Designing a minibinder for the plasmid stabilization protein ParE

The surface that this binder covers on ParE, from Pseudomonadota, has two parts: an N-terminal helix bearing both nonpolar and charged side chains, and a beta strand with backbone available for hydrogen bonding. The 81-residue minibinder lays helices against the first and an extended C-terminal segment along the second.

Target sequence: MAAKRAGETILKSVRALGVNPRMGRLVEDLPEQYREWLIDFGDSGYVARYRIDGDTLTILAVRHLKEAGF

Starting binder sequence: SIDFQEVMERVLEESETDDPDEVVEELETAMKEHLKKVKTKKAKEQVVADFLLLKNIIYFLASEEGKGKTFGTDYTIPILN

Backbone model:
């Protein structure tokens, strides 16, 4: 099931963000604590939008790459 | 120490079913066993939050409504040094 493999990939990516929270790109027109991270998966991908708040990070949304404008 | 995210990854890798409900049930079973092994309230809360995030991702990805849509969440983790 592709959802199992995509889910595993998304979970690994969220874990990596906890180690290096500033690796995501800044979001235009939002404060610098808001970032987005591209999660590659096969011929597609997902974008996680997140916010850095001191010593925590909050995942706000996950969307399909075509929602991200490519 | 045992990392619940690694437990969930192993469950997904070893799962023999393609039914999202059955996959989520396998993850829930693993969560309940892991909760017996963690000792603090904060650690238990993180285990539950991790499970709920993955459950919601699996259902989002399995549904036809997930195409062209956004999954919203408030999942929070500590930043590791």

All structures and outcomes here come from computer predictions of the complex and its interface, and none is measured. Each variant carries mutations in the binder and is compared with the parent sequence, meaning the best design so far.

1. Problem: Binder D3 forms a salt bridge with target R15, and binder G72, in the first strand, grazes target L60 and A61. What follows from D to N at position 3 with G to A at position 72? Solution: The modelled interaction is about as strong as before, and the parent sequence stays. N3 only brushes R15, and A72 adds no real contact. A new salt bridge from binder D18 to target K4 may offset the lost one.

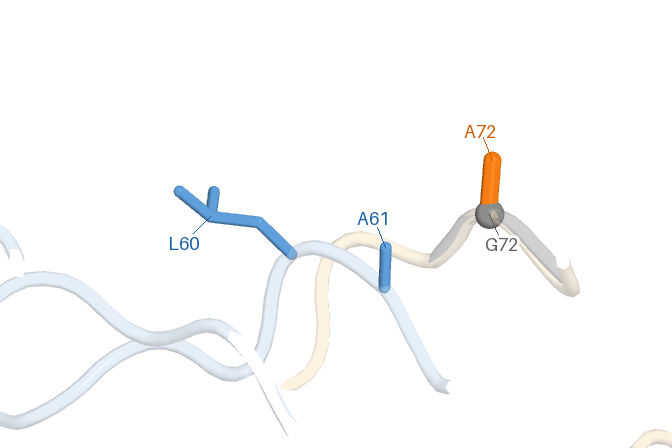
G to A at position 72, with the old residue gray, the new one orange, and target L60 and A61 blue. Here and below, any dashes link polar atoms that lie close in one sampled model; the text follows the consensus of the predictions, so the two can differ.

2. Problem: Binder E6 pairs with the charge of target R15, while binder L80 makes a backbone hydrogen bond to target G18. What do E to K at position 6 and L to Y at position 80 do? Solution: They leave the modelled interaction essentially unchanged, and neither is kept. K6 has no lasting contact, and binder Q5 also leaves R15. Y80 retains the backbone bond and rests against target G18 and V19, perhaps compensating.

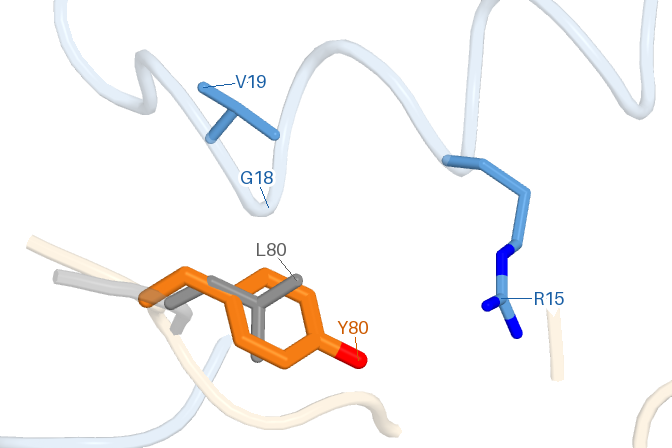
L to Y at position 80, shown with target R15, G18 and V19.

3. Problem: Binder D74, in the loop between the strands, skims target T58 and I59. Does D to N at position 74 matter? Solution: The modelled interaction holds level, so the parent sequence stands. N74 touches the same residues just as lightly, suggesting that the charge here contributes little.

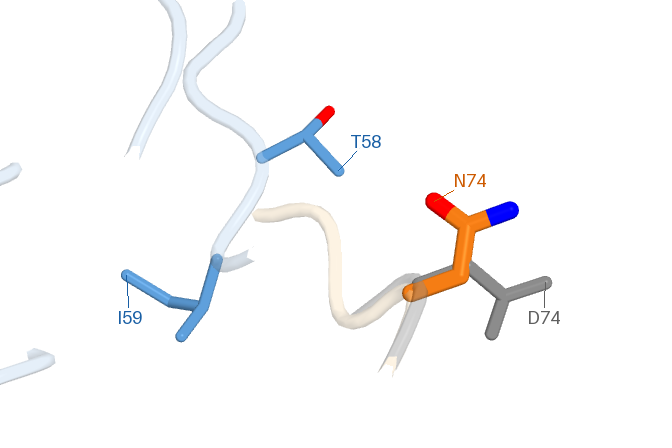
D to N at position 74, beside target T58 and I59.

4. Problem: L61, in the binder's third helix, sits against target A3, A6 and Y46. How does L to M at position 61 fare? Solution: There is no appreciable change in the modelled interaction, and leucine stays. M61 reaches the same residues, so this patch seems to accept either of these similarly sized nonpolar side chains.

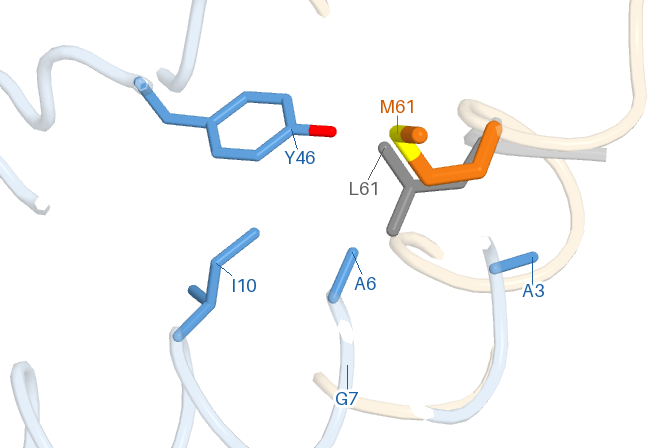
L to M at position 61, among target A3, A6, G7, I10 and Y46.

5. Problem: L12, in the binder's first helix, lies against target K4 and E8, and binder D74 grazes target T58 and I59. What comes of L to Q at position 12 with D to L at position 74? Solution: The modelled interaction gets weaker, and the variant is dropped. It cannot be placed reliably on the target, so its contacts are unknown. Glutamine may cover the hydrocarbon stems of K4 and E8 less well than leucine, but the loop mutation could also be responsible.

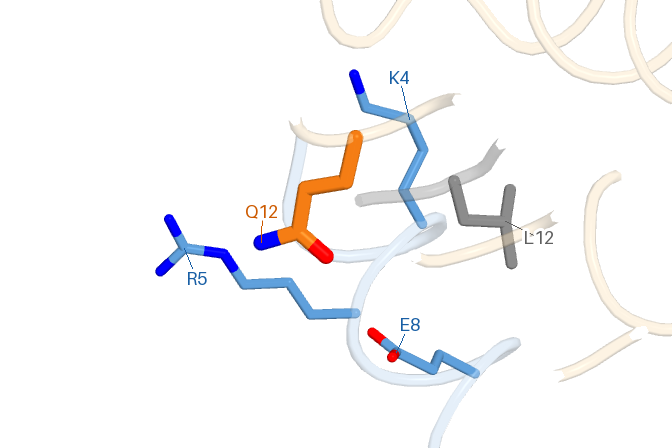
L to Q at position 12, overlaid on the parent's pose, with target K4, R5 and E8.

6. Problem: Binder T73 contacts target I59 and L60, bonding to the L60 backbone, and binder T76 touches target T56 and hydrogen-bonds to target T58. What happens with T to E at position 73 and T to I at position 76? Solution: This pair makes the modelled interaction weaker and is set aside. The prediction gives no dependable binding arrangement. Losing the hydroxyl at 76 or putting a charge near nonpolar residues at 73 could each be costly.

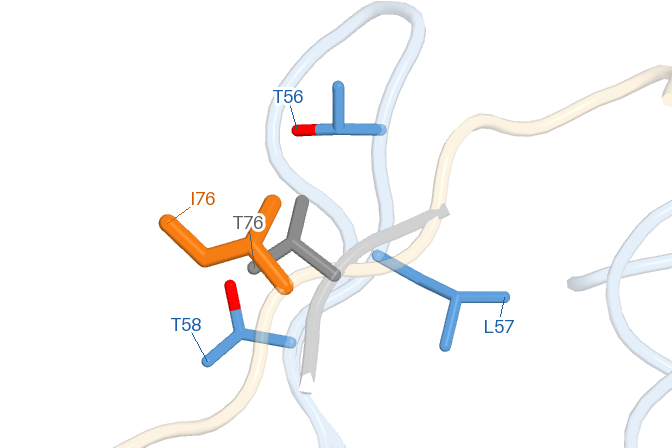
T to I at position 76, alongside target T56, L57 and T58.

7. Problem: Binder loop residue D18 leans on target M1 and hydrogen-bonds to its backbone. What is the effect of D to E at position 18? Solution: The modelled interaction stays much the same, as does the choice of parent sequence. The longer E18 preserves the M1 contacts and adds a salt bridge to target K4. Such charge pairs compete with water, which may explain the lack of benefit.

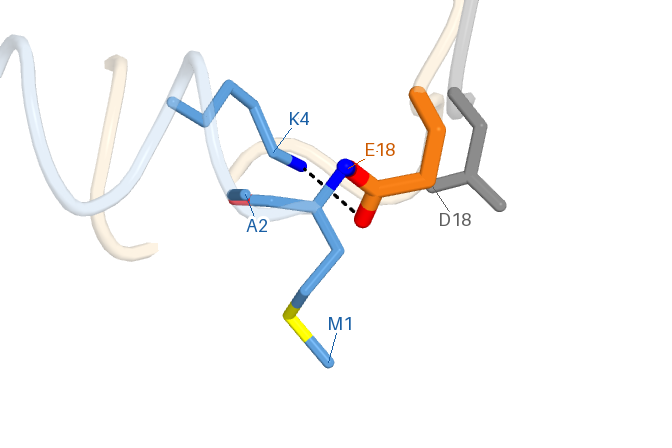
D to E at position 18, near target M1, A2 and K4.

8. Problem: K69, in the loop before the binder's first strand, has only glancing contact with target V62, R63, H64 and E67. What does K to G at position 69 bring? Solution: The modelled interaction gets stronger, and this variant becomes the parent sequence. G69 forms a backbone hydrogen bond with target H64, extending the pairing along the target strand. Glycine allows backbone angles that other residues disfavor, which plausibly lets the loop settle closer.

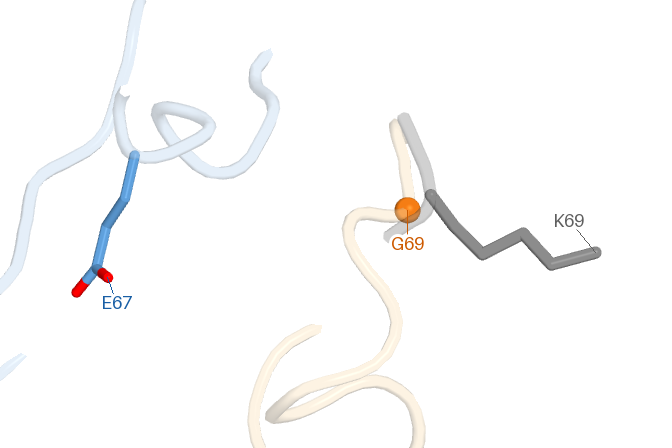
K to G at position 69, shown with target E67.

9. Problem: Binder P78 brushes target G18, D55 and T56, and binder L80 bonds to the G18 backbone. Where do P to N at position 78 and L to F at position 80 lead? Solution: A weaker modelled interaction results, and neither is retained. N78 remains peripheral, while F80 loses the backbone bond and scarcely meets G18. Since aromatic tyrosine keeps that bond in variant 2, the loss of proline's rigidity is a possible cause, though it is not tested alone.

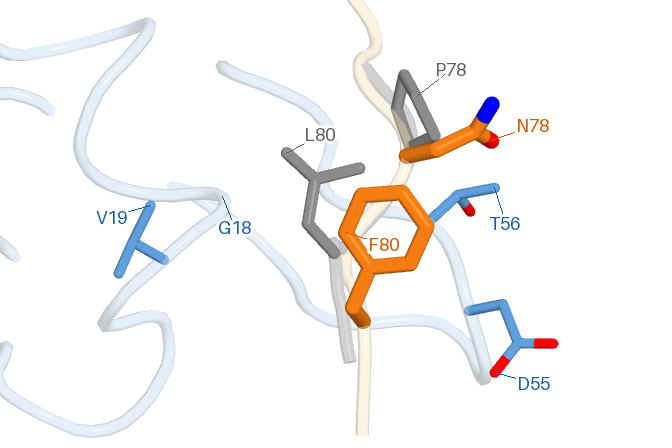
P to N at position 78 and L to F at position 80, with target G18, V19, D55 and T56.

10. Problem: Binder loop residue E64 has no consistent partner on the target. Does E to W at position 64 alter anything? Solution: The modelled interaction is about the same, and the parent sequence is kept. Tryptophan finds no partner either, so its large ring presumably has nothing to offer from this position.

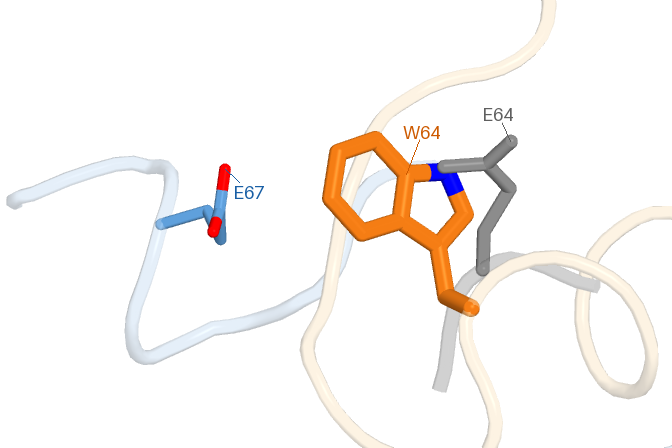
E to W at position 64, shown with target E67.

11. Problem: In the current parent sequence, D50 of the third helix forms a salt bridge with target R15, and binder G72 skims target L60 and A61. What about D to E at position 50 with G to V at position 72? Solution: The modelled interaction weakens, so both are discarded. E50 loses the salt bridge and V72 still hardly touches the target, although binder M8 and I77 gain contact with target L11 and V14, respectively. The missing charge pair may be the cost, or valine may disturb the strand.

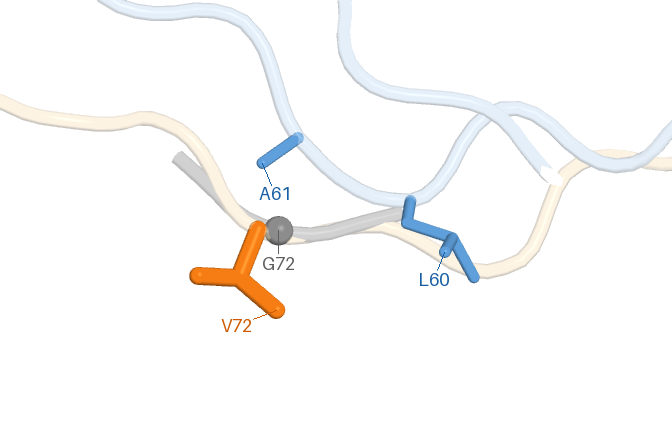
G to V at position 72, beside target L60 and A61.

12. Problem: Binder T17 hydrogen-bonds through its backbone to target K4. How does T to R at position 17 turn out? Solution: With the modelled interaction effectively unchanged, threonine stays. R17 makes the same bond, which probably depends little on the side chain. Binder S15 loses a hydrogen bond to K4 at no evident cost.

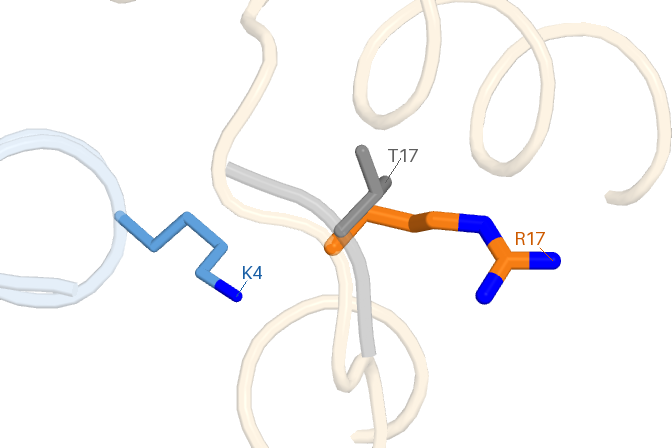
T to R at position 17, next to target K4.

13. Problem: Binder L53 lightly touches target L11 and V14, while binder Y75 rests on target V14 and I59 and pairs with the I59 backbone. What results from L to K at position 53 and Y to Q at position 75? Solution: The modelled interaction gets far weaker, and the variant is rejected. No trustworthy placement of the binder emerges. A likely reason is that a charge and a polar amide suit this nonpolar patch poorly, but their separate effects are unknown.

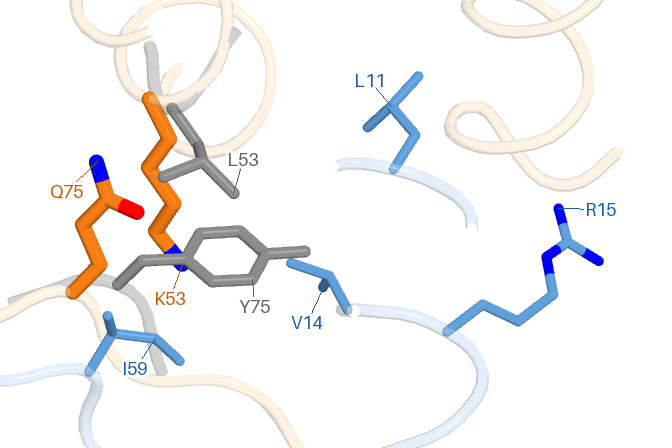
L to K at position 53 and Y to Q at position 75, with target L11, V14, R15 and I59.

14. Problem: V23, in the binder's second helix, contacts target K4, and I57, in its third, contacts target I10. What do V to I at position 23 and I to L at position 57 produce? Solution: The modelled interaction becomes far stronger, and both enter the parent sequence. Each keeps its partner. Elsewhere, binder E6 settles against target R15, and binder E9 moves from the like-charged target E8 toward L11 and R15. Binder L54 leaves target G7, and the bond from binder G69 to target H64 lapses. Better shape fit and reduced repulsion may contribute, but the contacts do not clearly explain so large a gain, and neither mutation can be credited alone.

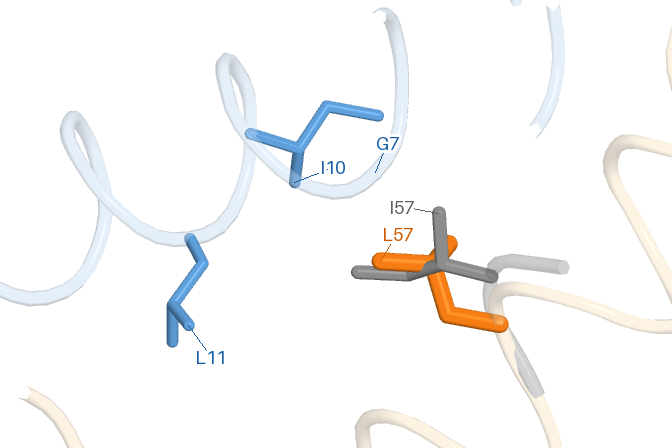
I to L at position 57, with target G7, I10 and L11.

15. Problem: Q5, in the binder's first helix, lies against target L11 and R15. What does I in its place do, with Q to I at position 5? Solution: It weakens the modelled interaction, and glutamine stays. I5 has the same partners, and binder L54 regains target G7, but binder E9 and T73 lose packing against target R15 and L60, respectively, and binder S15 loses a hydrogen bond to target K4. Isoleucine branches next to the backbone and may fit this helix awkwardly.

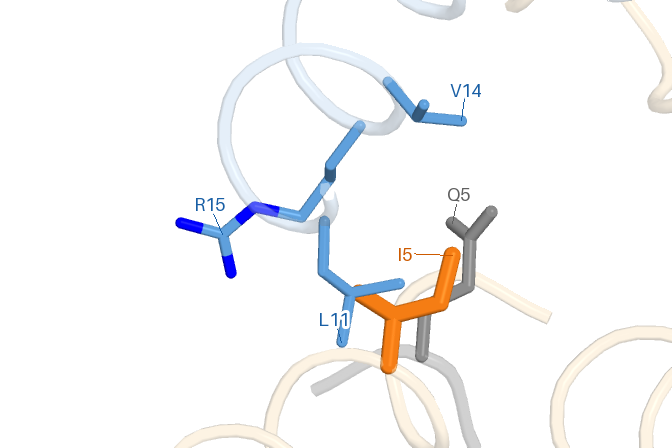
Q to I at position 5, near target L11, V14 and R15.

16. Problem: Starting again from binder Q5 against target L11 and R15, how does Q to L at position 5 compare? Solution: The modelled interaction roughly matches that of the parent sequence, which remains. L5 keeps both partners, and binder G69 bonds to target H64 again. Binder E9 trades target L11 and R15 for a salt bridge with target K12, while nearing target E8. The contrast with isoleucine suggests that shape matters more here than polarity.

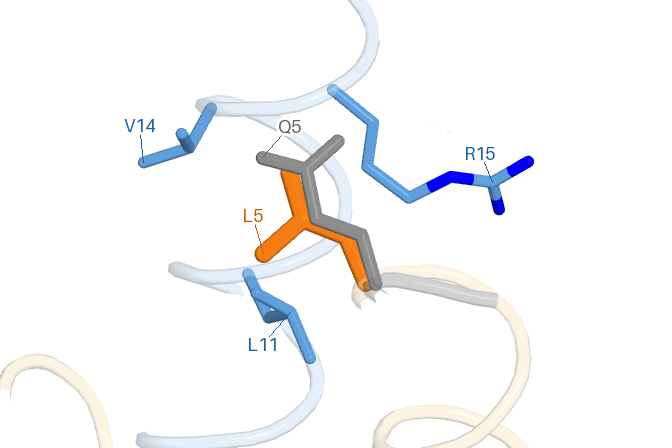
Q to L at position 5, near target L11, V14 and R15.

17. Problem: L53, in the binder's third helix, now makes no persistent contact with the target. What follows from L to F at position 53? Solution: The modelled interaction gets stronger, and F53 joins the parent sequence. Its ring reaches target V14, probably burying nonpolar surface that leucine misses. Binder G69 also recovers its bond to target H64, while binder E9 loses packing against target L11 and R15 and binder S15 loses a hydrogen bond to target K4.

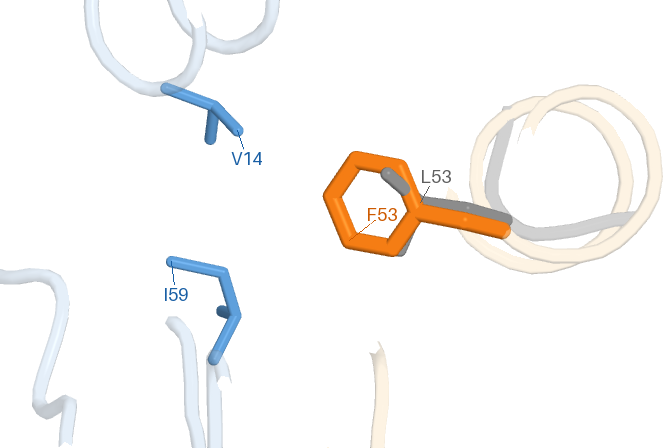
L to F at position 53, with target V14 and I59.

18. Problem: Binder Q5 still contacts target L11 and R15, and binder D74 skims target T58 and I59. What happens when Q to L at position 5 accompanies D to E at position 74? Solution: The modelled interaction hardly moves, and neither is carried forward. Both new residues reproduce the old contacts, in line with the tolerance seen in variants 3 and 16.

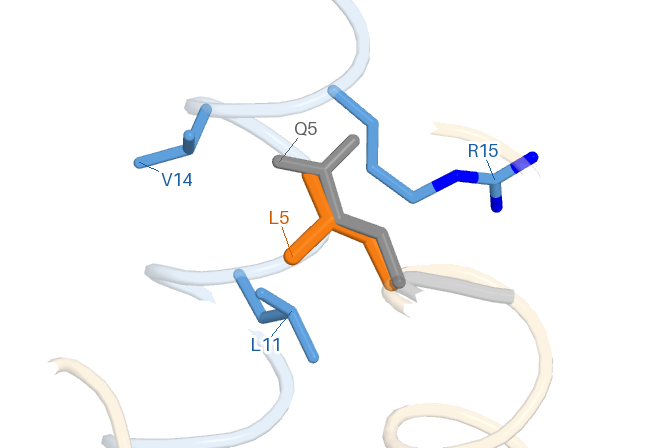
Q to L at position 5, shown with target L11, V14 and R15.

19. Problem: Binder T73 rests on target I59 and L60, and binder I77 on target L57, each with a backbone bond to that strand. What is the effect of T to V at position 73 and I to F at position 77? Solution: The modelled interaction is about equal, so the parent sequence stands. V73 preserves threonine's contacts, suggesting that the hydroxyl is dispensable. F77 keeps its hold on L57 and also reaches target V14, G18 and I59, while binder Q5 loses target L11. Extra contact evidently need not bring a net gain.

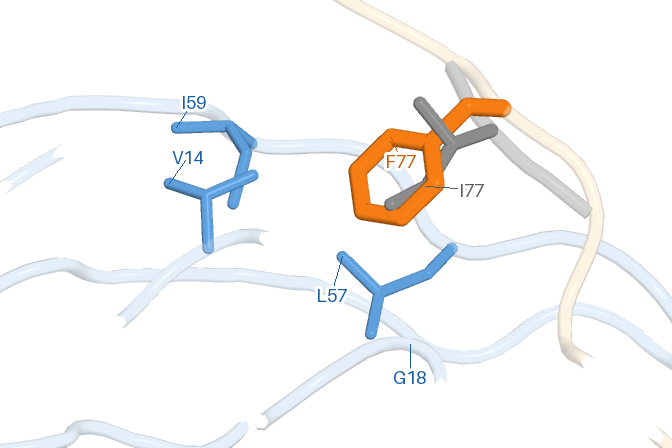
I to F at position 77, among target V14, G18, L57 and I59.

The best design overall is variant 17, whose modelled interaction is far stronger than that of the starting binder and whose interface is predicted with confidence. It combines V to I at position 23, L to F at position 53, I to L at position 57 and K to G at position 69.

Final binder sequence: SIDFQEVMERVLEESETDDPDEIVEELETAMKEHLKKVKTKKAKEQVVADFLFLKNLIYFLASEEGKGGTFGTDYTIPILN

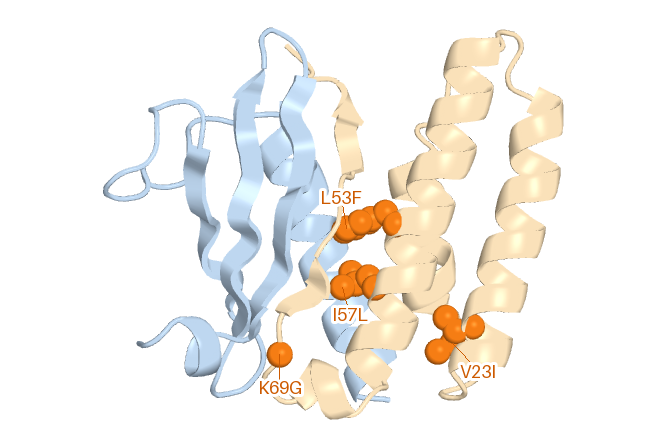
The whole final complex, with the target pale blue, the binder pale orange and the side chains that differ from the start as orange spheres.

On the ParE helix, the predictions favor well-fitted nonpolar side chains: phenylalanine at binder position 53 against target V14, and isoleucine at 23 together with leucine at 57 against target K4 and I10. Leucine or methionine serves at 61. Binder L12 covers target K4 and E8, while the acidic binder residues E9 and D18 pair with target R15 and K4, although adding a salt bridge does not by itself bring a predicted gain.

Along the target strand, the predictions favor backbone pairing through binder F71, T73, Y75, I77 and I79, extended by glycine at 69, with binder L80 bonding to target G18. Position 74 accepts aspartate, asparagine or glutamate, and extra bulk at 64 offers no advantage.

The predictions disfavor isoleucine at 5 and, most sharply, lysine at 53 combined with glutamine at 75. Other pairs to avoid, with the blame unresolved within each, are glutamine at 12 with leucine at 74, glutamate at 73 with isoleucine at 76, asparagine at 78 with phenylalanine at 80, and glutamate at 50 with valine at 72.